Minibinder Mutations Against a Cupin Type-2 Domain-Containing Protein

The target is a cupin type-2 domain-containing protein.

Target sequence: MEGLKTKILTGLCGEKMMMVLNSTLPDHTVPTHSHPHEQIGMVYSGKAKLKIGDEERIVQKGDFYCIPANVPHSDTCIGDEPFVMLDIFYPVREDFVEKLKKMRR

Starting binder sequence: MKLVFEKKVILKYDGAELTARLYLDEEKNQYRLELEKIDPDGKTQKLGAEIVDADNEEEIIEVVERFLKILNN

Structure prediction before any mutation:
């Protein structure tokens, strides 16, 4: 997806957990999706409208979030700087691992 | 619940105290991670998440420690 950039920090987290930096570029929205992986994190930089289930809020650097398994969520970057999330997934996002194997970092 | 790990850092960017606490729920055989951020003006944020079916406490602790380190870089 153009406007979404993921940097996988594999090797920092071991075999069963994954840590990533996810960026949403200005003028972009990550559409509503869900995954069976638990996701927790903190906003690393930038600002966004974050919807998790039925709750929606504006988040910025230093704000926490928790996305339980299979809960629909989306984010929309606000402003002119990328929205960057530092995320921990449990279990490992195998789709991200496959993407890394086939593409440069 | 049994506390198995705790770490506190002072974040360089805003001076907030960020605390991570990892609990083992022996009845459910699951881990619970709690994060707490206390800003210098006293504003507090709390987050809790359950790590279901994790069988490697050491990996969870390593992930949490690296999470705190990256945030404080």

Every structure and binding outcome here is computed, not measured.

1. Problem: Is the N73->Q mutant a stronger binder than the working design, initially the starting binder? Solution: No, it is predicted to be equivalent, and is not kept. The binder's terminal N73 has no stable target contact, and glutamine only grazes target Y44, so this conservative swap probably has little to act on.

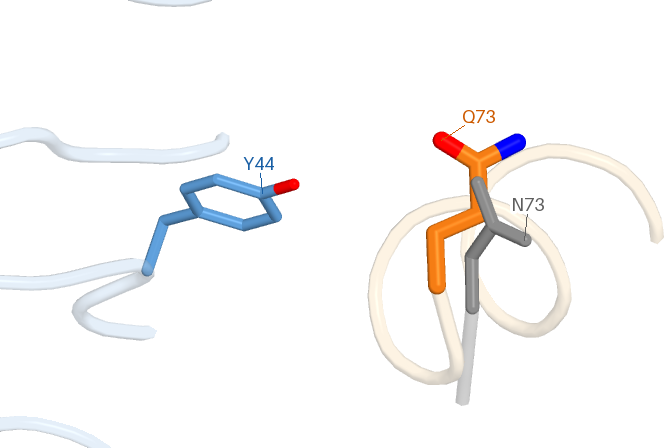
N73->Q near target Y44, with the old side chain gray, the new one orange and the target blue. These views use one predicted model apiece and draw its polar contacts as dashes; a bond that most other predictions lack is treated as absent in the text.

2. Problem: With A54->L and F67->M, is binding tightened or loosened? Solution: Greatly loosened, by the look of the prediction. Binder loop residue A54 rests against target Y90 and hydrogen-bonds to it through the backbone, while helical F67 covers target M19, G41, L86 and I88. The mutant cannot be placed reliably. Crowding at the loop or loss of the aromatic ring could each be responsible.

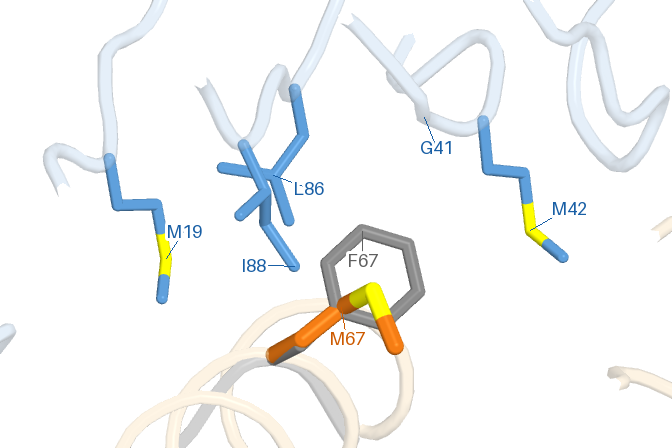
F67->M overlaid on the working design's pose, with target M19, L86 and I88.

3. Problem: Which direction does binding move with E36->F? Solution: Predicted binding moves sharply downward. E36, on binder strand 3, only brushes target F64, and the mutant's position on the target is uncertain. The contacts do not explain so large a drop.

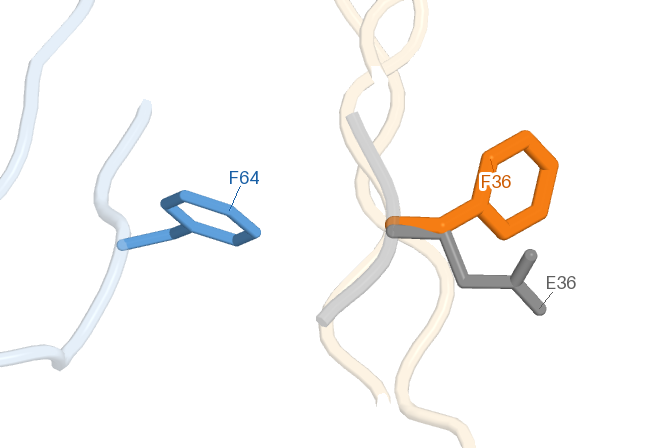
E36->F overlaid on the working design's pose, with target F64.

4. Problem: Does L18->Q make a better, worse or equivalent binder? Solution: A worse binder, as modelled. L18, on binder strand 2, lies against target M42 and F64. No dependable bound arrangement emerges for the mutant, but a polar amide probably suits these greasy neighbors less than leucine does.

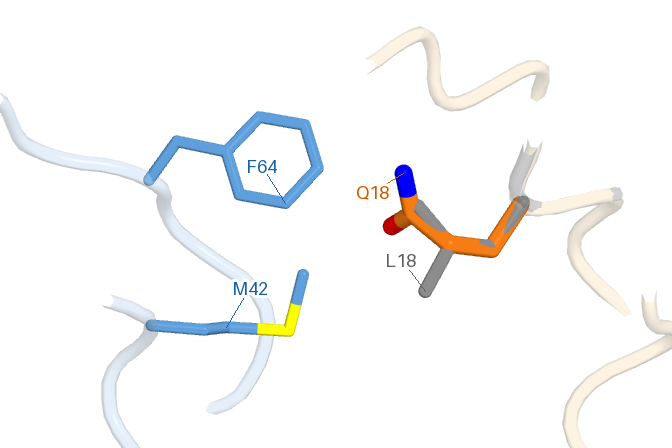
L18->Q overlaid on the working design's pose, with target M42 and F64.

5. Problem: How do K37->H and E59->V change binding? Solution: They severely erode predicted binding. K37, on binder strand 3, leans on target G62 and F64. Helical E59 touches target G14 and K16 and hydrogen-bonds to the backbone of target E15, K16 and M17. Valine's side chain cannot make those bonds, and histidine lacks lysine's reach, but the mutant's placement is unclear and neither mutation is isolated.

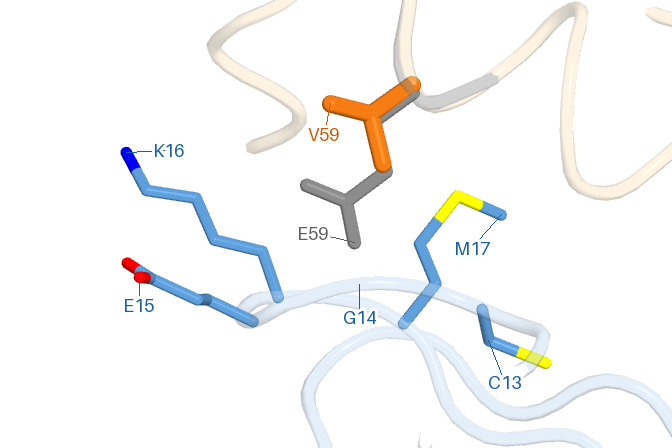
E59->V overlaid on the working design's pose, with target C13 through M17.

6. Problem: What happens to binding with D53->Q and V63->L? Solution: It is predicted to go down. The backbone of binder loop residue D53 hydrogen-bonds to target Y90, and helical V63 nestles against target M17 and I88. Leucine may be too bulky there, though paired mutations and an uncertain mutant complex leave the cause open.

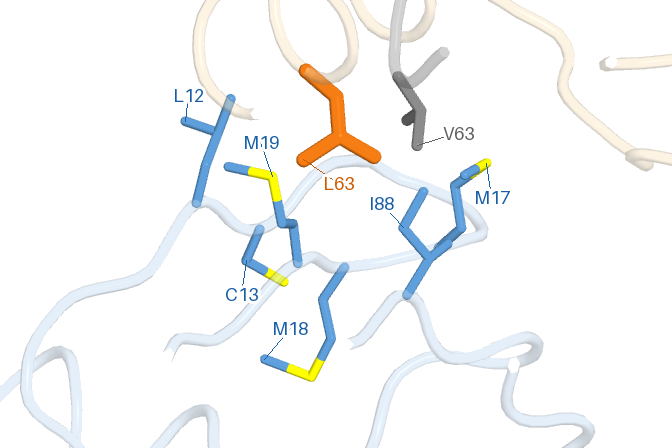
V63->L with target L12, M17, M19 and I88.

7. Problem: Is the A49->M mutant a stronger binder than the working design? Solution: Yes, it is predicted to be far stronger, and becomes the working design. On binder strand 4, alanine reaches only target I40, whereas methionine also meets target E38, Q39, I88, F89 and Y90. Its long, flexible, nonpolar side chain probably fills space that alanine leaves empty. Nearby, binder E50 gains a backbone hydrogen bond to target E38, while binder A54 loses its bond to target Y90.

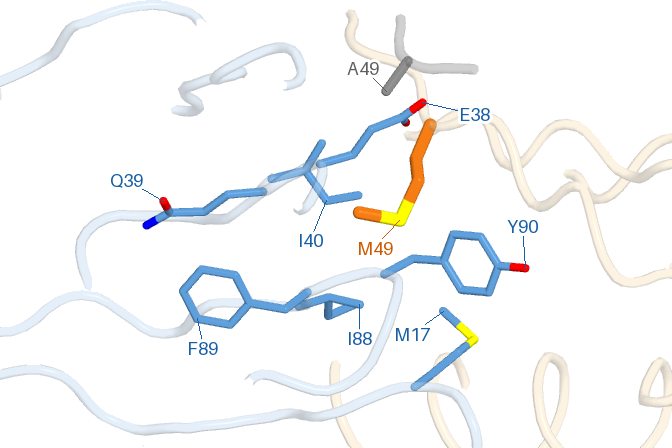
A49->M with target E38, Q39, I40, I88, F89 and Y90.

8. Problem: Does V52->D tighten or loosen binding? Solution: It tightens predicted binding, and is carried forward. In this binder loop, valine rests against target Y90, while aspartate makes a backbone hydrogen bond to it. Since the bond uses the backbone, the benefit may come from how the loop settles more than from the new charge. Binder L47 also gains contact with target C66.

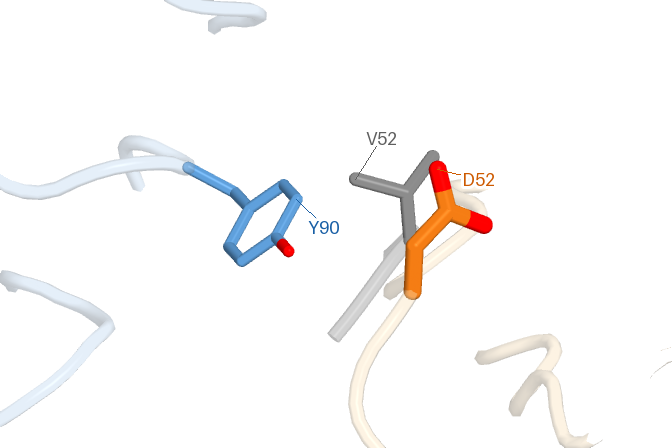
V52->D beside target Y90.

9. Problem: Which way does binding move with K46->V? Solution: Nowhere; predicted binding stays flat, and K46 remains. At this position on binder strand 4, lysine and valine both merely skim target F64, which suggests that the side chain contributes little.

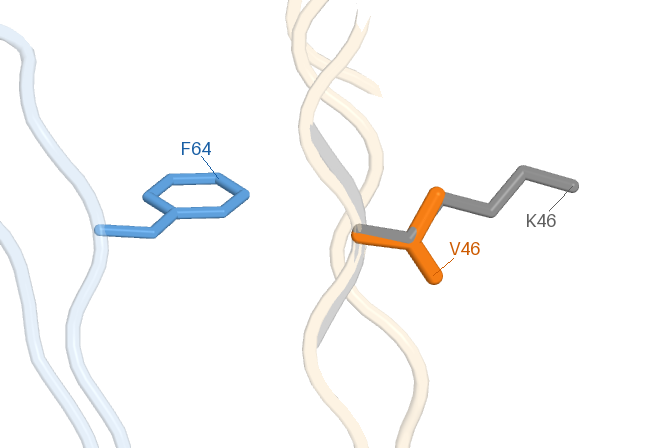
K46->V beside target F64.

10. Problem: Is the D53->L mutant better, worse or equivalent? Solution: Equivalent in the prediction, so D53 stays. This binder loop residue gives up a salt bridge with target K16, and leucine instead lies against target K16, M17 and Y90. Nonpolar contact may roughly repay the lost charge pairing.

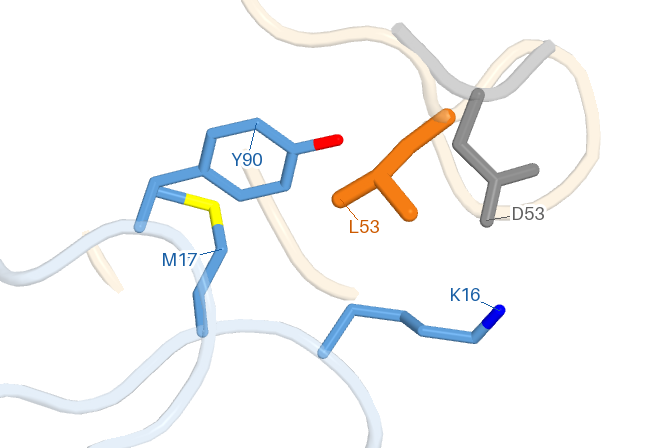
D53->L with target K16, M17 and Y90.

11. Problem: How do V64->L and L71->A affect binding? Solution: They boost predicted binding, and both join the working design. On the binder helix, V64 has no stable target contact, and leucine just grazes target I88. L71 presses against target M42 and L86, which alanine scarcely reaches. Binder E59 and V63 gain contact with target M17, and binder I70 with target L21, while binder F67 loses target M19 and G41. The helix may be seated differently, but neither mutation can be credited alone.

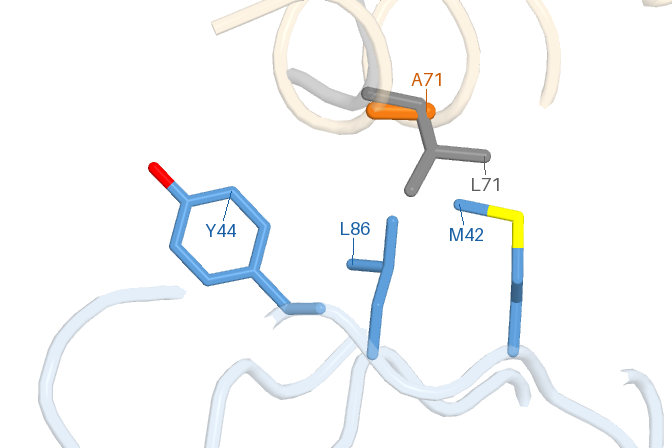
L71->A with target M42, Y44 and L86.

12. Problem: What happens to binding with M49->N and D52->W? Solution: It is expected to fall steeply. Binder M49 spans target E38, I40, I88 and Y90, of which asparagine retains only I40. In the binder loop, tryptophan contacts target E38 and Y90 but lacks D52's backbone bond to Y90. A short polar residue at 49 plausibly undoes methionine's benefit, although the bulky tryptophan may share the blame.

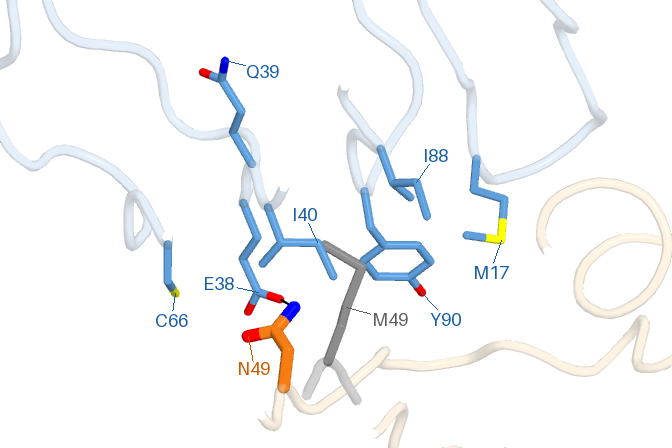
M49->N with target E38, I40, I88 and Y90.

13. Problem: Is the K37->Q mutant a stronger binder than the working design? Solution: No, it is predicted to be far weaker. On binder strand 3, lysine contacts target G62 and F64, and glutamine keeps only F64. Lysine's length or charge may matter, which would also fit the earlier mutant containing K37->H, but the small contact change hardly explains the size of the loss.

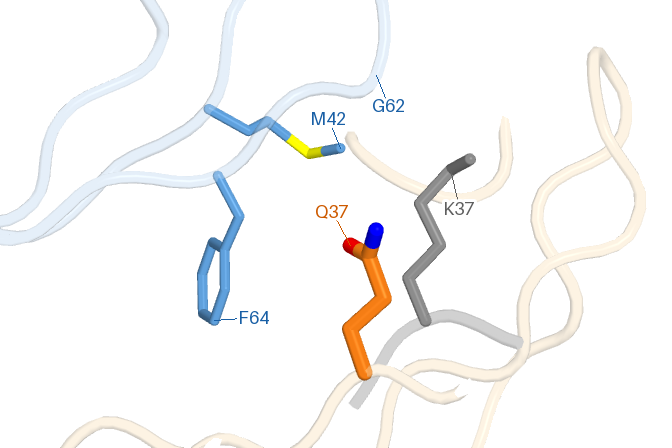
K37->Q with target M42, G62 and F64.

14. Problem: With K43->R and E59->F, is binding tightened or loosened? Solution: Seemingly neither, as modelled, and neither is kept. Position 43, on binder strand 4, only brushes target D63 before and after. On the helix, phenylalanine gives up E59's hydrogen bonds to the target backbone and lies against target L12, C13, G14 and M17. It also removes a negative charge close to target E15. That relief and the ring's broad surface may offset the missing bonds.

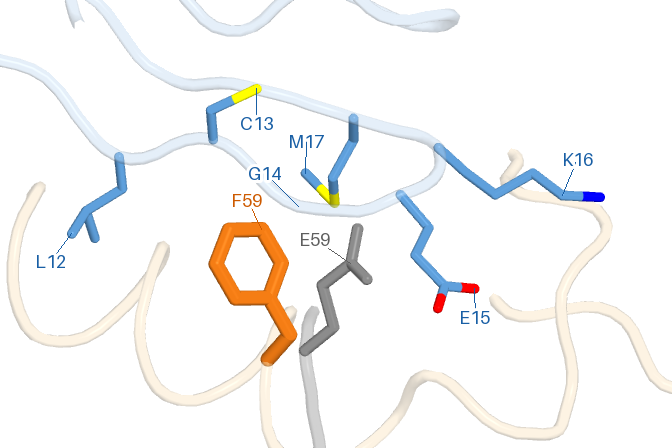
E59->F with target L12 through M17.

15. Problem: Which direction does binding take with Y13->D? Solution: Computed binding stays level, and Y13 remains. In this binder loop, both residues touch target K61, and aspartate adds a salt bridge to it. The bridge may gain little because water competes for both charges.

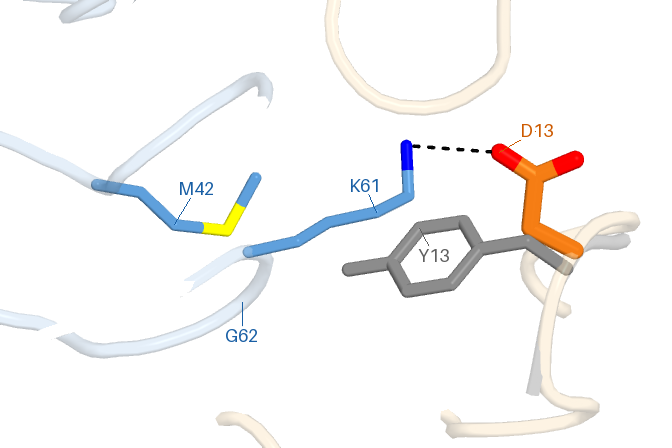
Y13->D with target M42, K61 and G62.

16. Problem: Does E62->W give a better, worse or equivalent binder? Solution: An equivalent one, by prediction, so E62 stays. From the binder helix, both side chains rest on target L12. The large ring finds no additional partner, which may be why its size brings no advantage.

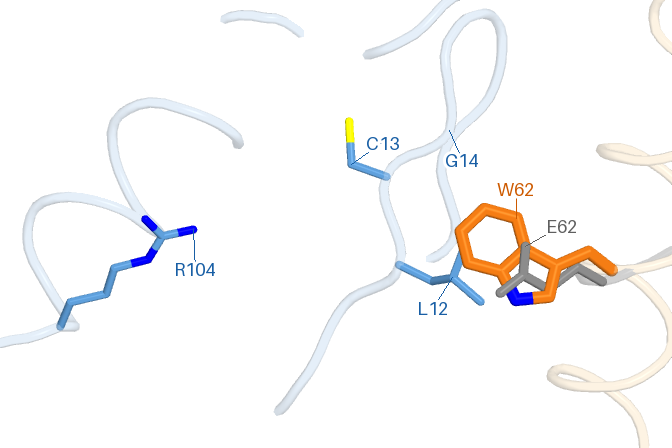
E62->W with target L12, C13, G14 and R104.

17. Problem: How does R66->Y change binding? Solution: It leaves predicted binding about as is, and is not adopted. On the binder helix, arginine hydrogen-bonds to target T10 and contacts target M19. Tyrosine keeps M19 and exchanges the bond for contact with target L12, apparently an even trade.

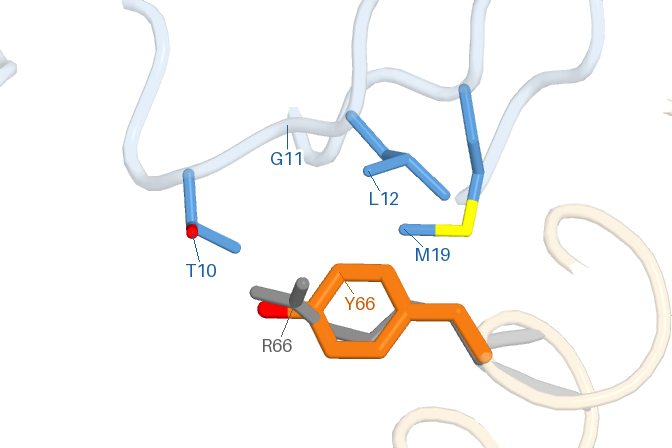
R66->Y with target T10, G11, L12 and M19.

18. Problem: What happens to binding in the M49->L mutant? Solution: It is predicted to stay put, and M49 remains. On binder strand 4, leucine loses target I88 but still reaches target E38, I40 and Y90. Another sizeable hydrophobic side chain thus seems able to fill this space about as well.

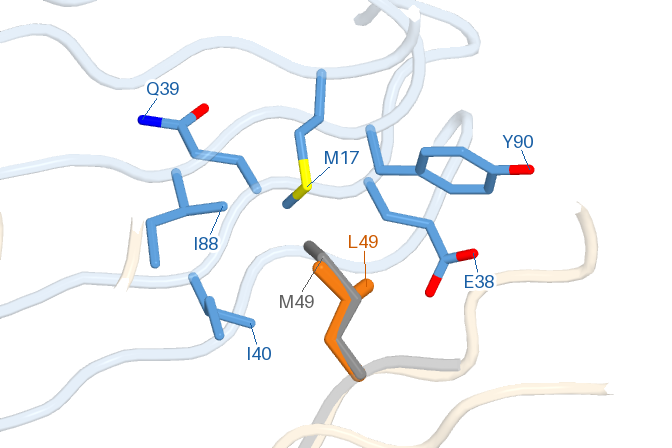
M49->L with target E38, I40, I88 and Y90.

The best design overall is mutant 11, which carries A49->M, V52->D, V64->L and L71->A. It is predicted to bind far better than the starting binder, and its interface is modelled with confidence.

Final binder sequence: MKLVFEKKVILKYDGAELTARLYLDEEKNQYRLELEKIDPDGKTQKLGMEIDDADNEEEIIEVLERFLKIANN

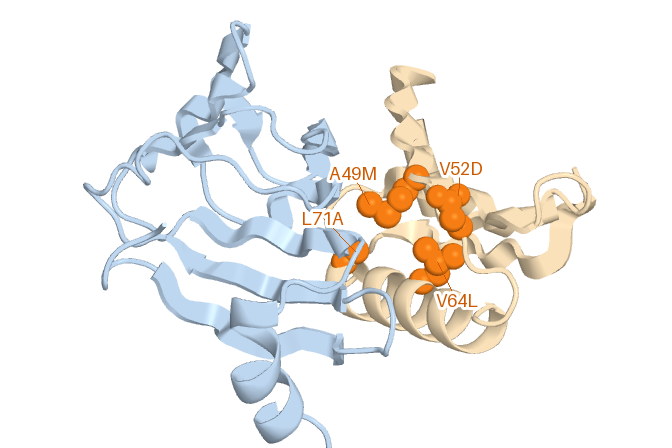
The final complex, with the target pale blue, the binder pale orange and side chains that differ from the start as orange spheres.

The predictions favor a binder that covers the nonpolar face of the target's strands. The clearest preference is a sizeable hydrophobic residue, methionine or leucine, at binder position 49, reaching target E38, I40 and Y90. Binder L18, L35, K37 and L47 surround target F64, with leucine favored over glutamine at 18 and lysine strongly favored over it at 37. On the binder helix, nonpolar V63, F67 and I70 together cover target M17, M19, L86 and I88, and L64 with A71 is favored as a pair.

Around this core, the predictions favor aspartate over valine at binder position 52, whose backbone bonds to target Y90. Binder E59 hydrogen-bonds to the backbone of target E15 through M17, though phenylalanine is tolerated there alongside K43->R. Binder positions 13, 46, 53, 62, 66 and 73 accept the replacements tried without benefit. The predictions argue against alanine at 49, glutamine at 18 or 37, and phenylalanine at 36. They also disfavor, as pairs, A54->L with F67->M, K37->H with E59->V, D53->Q with V63->L, and M49->N with D52->W.